User: The target is a lipocalin-like domain-containing protein from Pseudomonadota.

Target sequence: MFLSKRYSIFIVSIVCLSQHVSASAIEQPSIAGSWVLESYKVEDQATHHFIPAMGEHPTGRVIFTQDHRINFVLTGDNRSKTATTDTEKAALLDSVIAYTGMWSLKENQWCTDVESAWNPKWVGTQQCREFHIHGNTLDVLTPWRQMPNWPGITRSIITFKKDI

Starting minibinder: NDDEDSPEDDEYDTIIRFRLHKVVAKSKDPELVALAKEALEFPDTEAYAEYIGEEEYVAFLRRLIEAAR

Expert: All structures and binding changes here are computed, and none is confirmed by measurement.

User: Binder E8, in helix 1, lies against target T142, P143 and R145. What does E8→D do?

Expert: Predicted binding is unchanged. The shorter acid trades those contacts for a salt bridge to target R129, apparently an even exchange. The parent sequence keeps E8.

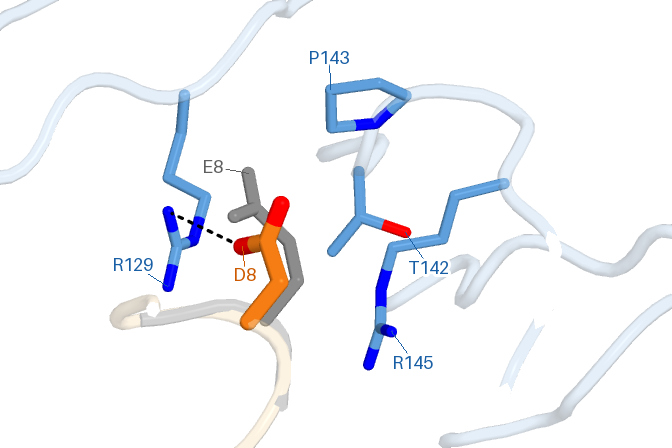
E8→D near target R129, T142, P143 and R145, with the old side chain gray, the new orange and target residues blue. Throughout, dashed lines are the polar contacts of just the one model drawn; the discussion ignores those that don't recur across predictions.

User: Next come I15→D, K22→L and I65→V. I15 touches target Y40, V42 and A53, K22 hydrogen-bonds to the target's D77 and N78 backbone, and I65 meets target I51, W150 and P151.

Expert: Predicted binding is much weaker, and the design cannot be placed reliably. Burying a charge in the hydrophobic site around position 15 is a plausible cause, though not isolated.

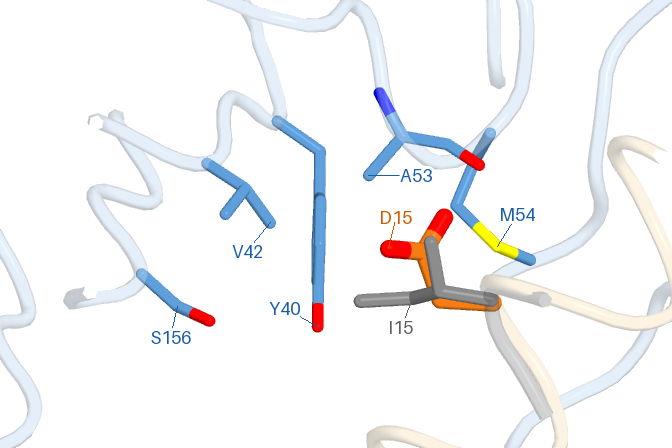
I15→D near target Y40, V42, A53, M54 and S156.

User: What about I15→L, R17→E and A68→E? I15 occupies that same site, R17 forms a salt bridge with target D94, and A68 grazes target I51 and P52.

Expert: This design is far inferior by the score, with an uncertain binding position. E17 would put an acid beside target D94, suggesting repulsion, but the other replacements may contribute.

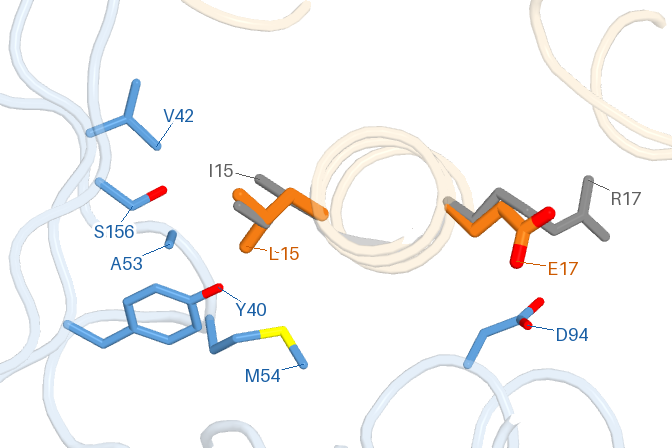
I15→L and R17→E laid onto the parent's pose, near target Y40, V42, A53, M54, D94 and S156.

User: In helix 4, binder L61 rests against target W150 and P151. How does L61→M fare?

Expert: Predicted binding is greatly improved, and this becomes the parent sequence. M61 keeps the same partners, and its longer, flexible side chain may fit their rings better. Binder Y12 now reaches target W150 and binder T14 hydrogen-bonds to target W118, although some contacts elsewhere disappear.

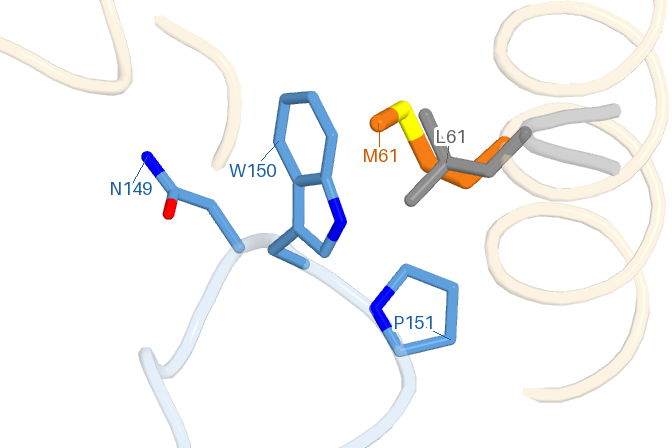
L61→M near target N149, W150 and P151.

User: Binder K37, in helix 2, has no lasting target contact. Does K37→R matter?

Expert: The score is essentially level. Arginine keeps the charge and also stays off the interface. K37 remains.

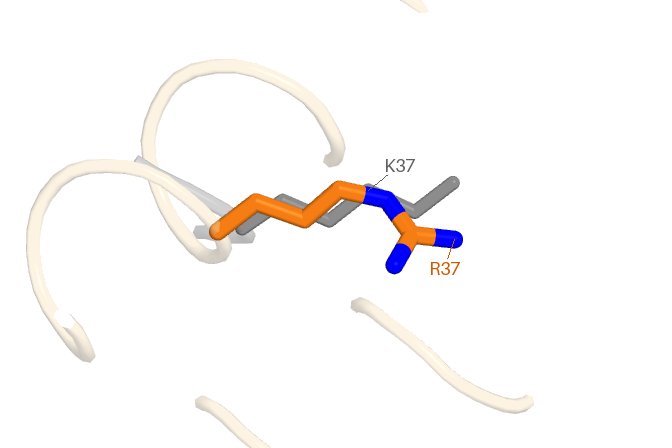
K37→R, with no target residue close enough to draw.

User: Consider P7→F, D9→R and R19→H in helix 1. P7 touches target Q127 and makes a backbone hydrogen bond with target W122, D9 touches target P148, and R19 hydrogen-bonds to the target's P52 backbone.

Expert: Together they are predicted to stabilize the complex, and all enter the parent sequence. F7 spreads across target W122, T125 and Q127, R9 adds a backbone hydrogen bond with target N149, and H19 bonds to the target backbone at P52 and A53. Aromatic packing and extra hydrogen bonding may both help.

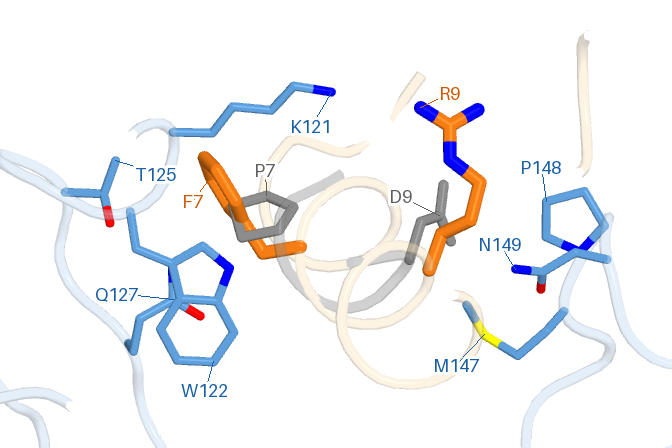
P7→F and D9→R near target K121, W122, T125, Q127, M147, P148 and N149.

User: And I15→V with Y57→R? I15 contacts target Y40, A53 and W150, while Y57 leans on target N149 and hydrogen-bonds to its backbone.

Expert: Predicted binding is reduced. V15 keeps its partners with less bulk, while R57 loses the hydrogen bond and only skims the target's P148–W150 loop. Either could loosen the fit, so the parent sequence stands.

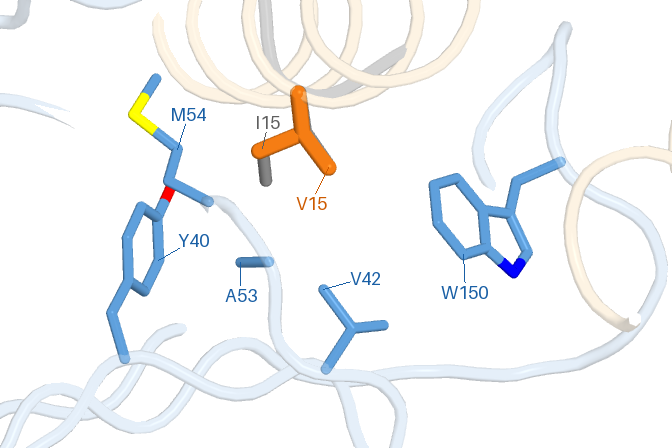
I15→V near target Y40, V42, A53, M54 and W150.

User: Binder K26 just brushes target N78. What happens with K26→E?

Expert: Predicted binding stays about the same. E26 makes no persistent contact, so charge seems unimportant at this edge. K26 stays.

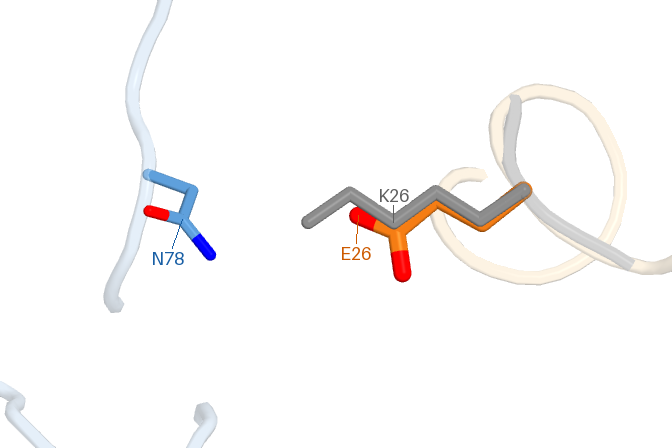
K26→E near target N78.

User: Take E8→Y, R9→D and T45→M. E8 touches target T142 and M147 and pairs with target R145. R9 contacts target P148 and N149, and T45 hydrogen-bonds to that N149.

Expert: The design ties with the parent sequence and is not kept. Y8 covers more of the target, including R129 and P143, but the salt bridge goes, as do the hydrogen bonds from positions 9 and 45. Gains and losses may cancel.

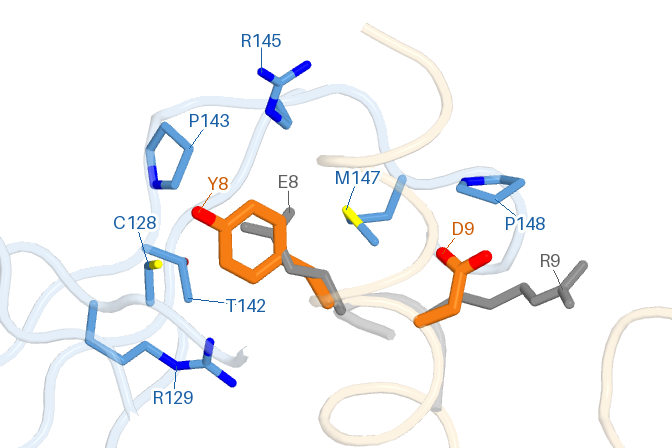
E8→Y and R9→D near target C128, R129, T142, P143, R145, M147 and P148.

User: How about R9→L, R17→H and M61→N? R9 meets target P148 and N149, R17 pairs with target D94, and M61 lies against target W150 and P151.

Expert: They are predicted to destabilize the complex sharply. L9 touches target M147 and P148 but loses the hydrogen bond, H17 loses the salt bridge, and the small, polar N61 misses target W150. The last two losses are plausible causes, though neither is isolated.

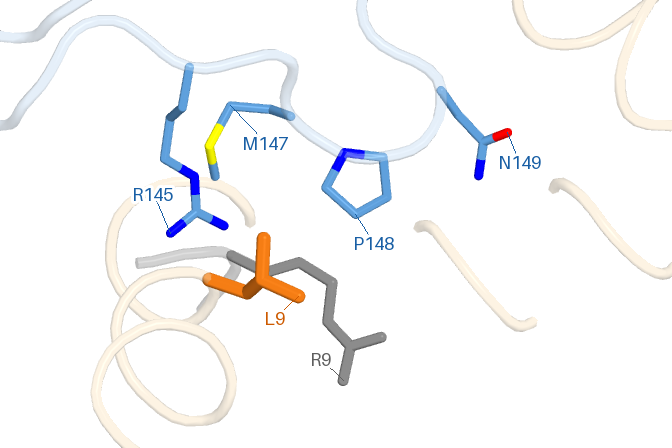
R9→L near target R145, M147, P148 and N149.

User: Now E4→V, F18→P and R69→Q. E4 has no stable contact, F18 nestles among target M54, G55, G76 and S95, and R69 touches target I51 and hydrogen-bonds to target H49.

Expert: Predicted binding is far weaker, and no dependable complex emerges. Proline is the likeliest cause, since it removes an aromatic ring and can disrupt helix 1.

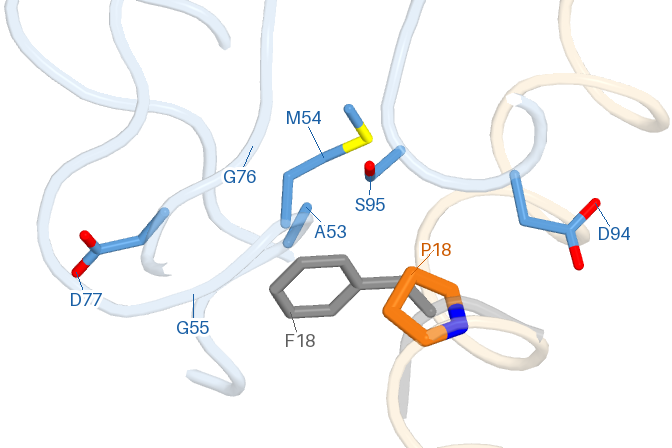
F18→P near target A53, M54, G55, G76, D77, D94 and S95.

User: What of E4→V with D5→P, in the binder's N-terminal loop? E4 lacks a regular partner, and D5 grazes target R145 and M147.

Expert: This design is superior by the score and becomes the parent sequence. V4 settles against target R145 and M147, while P5 only brushes R145. Valine offers a nonpolar surface and proline may stiffen the loop, but their contributions cannot be separated.

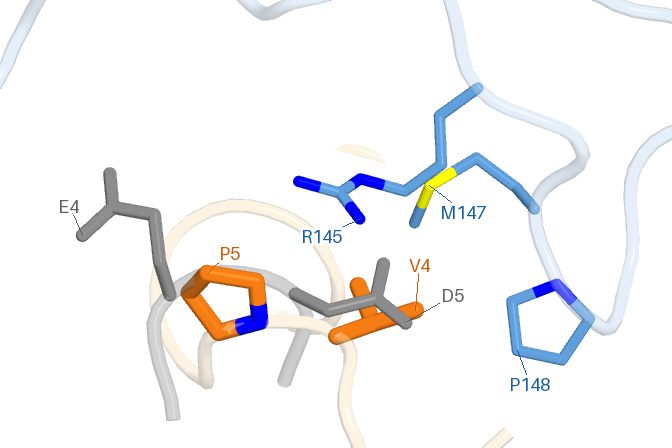
E4→V and D5→P near target R145, M147 and P148, with the old binder laid onto the new pose.

User: The binder's terminal R69 lies against target H49 and hydrogen-bonds to it. What does R69→Q do alone?

Expert: Predicted binding is effectively unchanged. Q69 touches target I51 instead, suggesting the hydrogen bond is dispensable. R69 is retained.

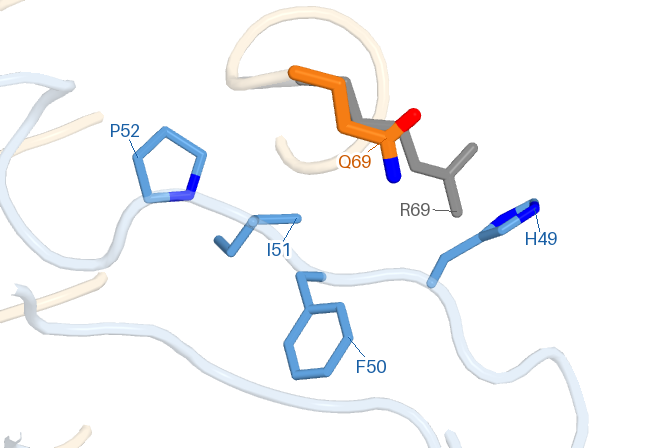
R69→Q near target H49, F50, I51 and P52.

User: And K37→R combined with R69→Q? K37 is off the interface, and R69 contacts target H49.

Expert: The score again holds level, so neither is adopted. R37 finds no partner, while Q69 here hydrogen-bonds to target H49 and touches I51. The terminus appears adaptable.

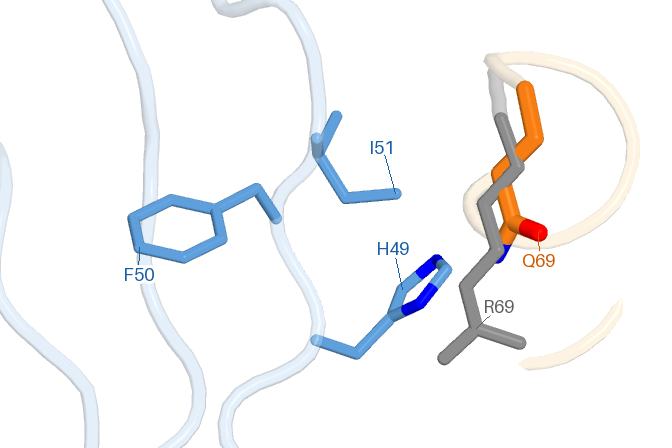
R69→Q near target H49, F50 and I51.

User: Binder I65 sits against target W150 and P151. How does I65→M compare?

Expert: Predicted binding is similar. M65 keeps target W150 and exchanges P151 for I51, probably an equivalent hydrophobic contact. The parent sequence keeps I65.

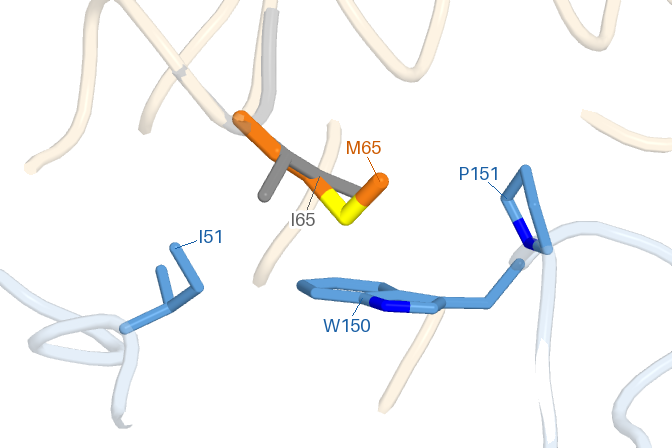
I65→M near target I51, W150 and P151.

User: Consider E8→T, Y12→A and Y57→F. E8 pairs with target R145, Y12 touches target V42, M147 and W150 and hydrogen-bonds to target T154, and Y57 bonds to the target's N149 backbone.

Expert: Predicted binding is weaker. T8 and A12 touch only target M147 and P148, and F57 stays against target N149 without hydrogen bonding. Since position 8 tolerates other changes, losing the Y12 ring or the tyrosine hydroxyls seems the likelier cause.

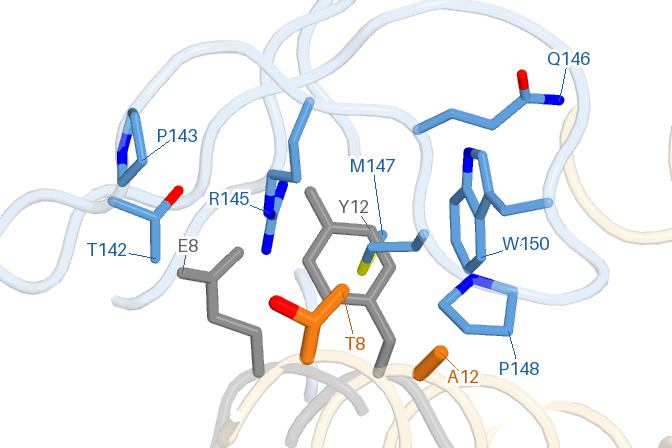
Y12→A and E8→T near target T142, P143, R145, Q146, M147, P148 and W150.

User: What about H21→Y, R62→N and R69→K? H21 touches target A90 and A91 and hydrogen-bonds to target D94. R62 meets target P151, and R69 meets target H49.

Expert: The design scores on a par with the parent sequence and is set aside. Y21 adds target T87 but loses the hydrogen bond, while N62 and K69 make only glancing contacts. The larger ring may offset those losses.

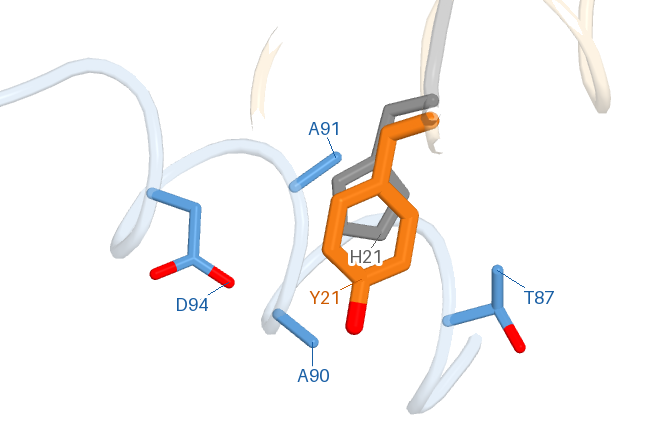
H21→Y near target T87, A90, A91 and D94.

User: Binder T45, in helix 3, now only grazes target N149. What does T45→M do?

Expert: Predicted binding shows no clear change. M45 is similarly peripheral, so its extra length apparently adds little. T45 stays.

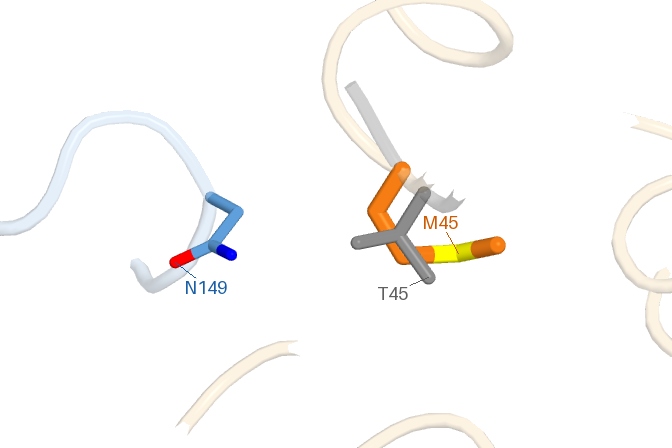
T45→M near target N149.

User: Which design is best overall, and what does this target want?

Expert: The best carries E4→V, D5→P, P7→F, D9→R, R19→H and L61→M. Its modelled interface is confident, and its predicted binding is much stronger than the starting design's.

Best sequence: NDDVPSFERDEYDTIIRFHLHKVVAKSKDPELVALAKEALEFPDTEAYAEYIGEEEYVAFMRRLIEAAR

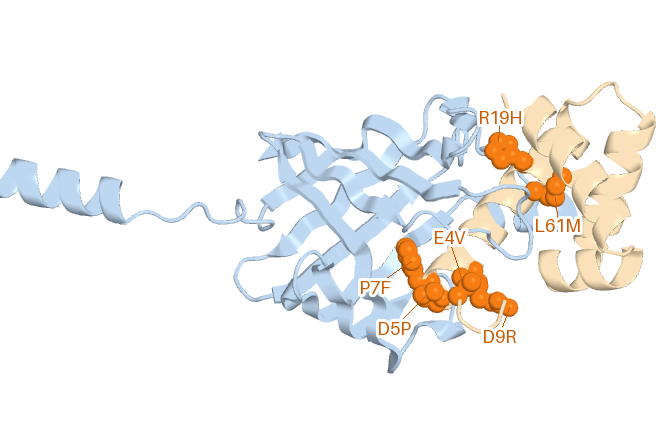
The final complex, with the target pale blue, the binder pale orange and side chains that differ from the start as orange spheres.

The predictions favor hydrophobic side chains around target W150 and P151, especially methionine at binder position 61, the only replacement that helps on its own. Nearby, position 65 accepts isoleucine or methionine.

Evidence for the other positions comes mostly from combined replacements. It favors Y12 and I15 against target V42 and W150, F18 against target M54, G55 and G76, a positive R17 opposite target D94, and Y57 hydrogen-bonding to target N149. Gains also accompany F7 by target W122, H19 by the target's P52–A53 backbone, and V4 with P5 near target R145. Binder D10 and E11 supply a polar network with target N119, K121, Y40 and R129, though neither is varied.

Binder positions 8, 26, 37, 45 and 69 appear tolerant. The predictions argue against charge or reduced bulk at 15, losing the positive charge at 17, proline at 18, and small side chains at 12 or 61.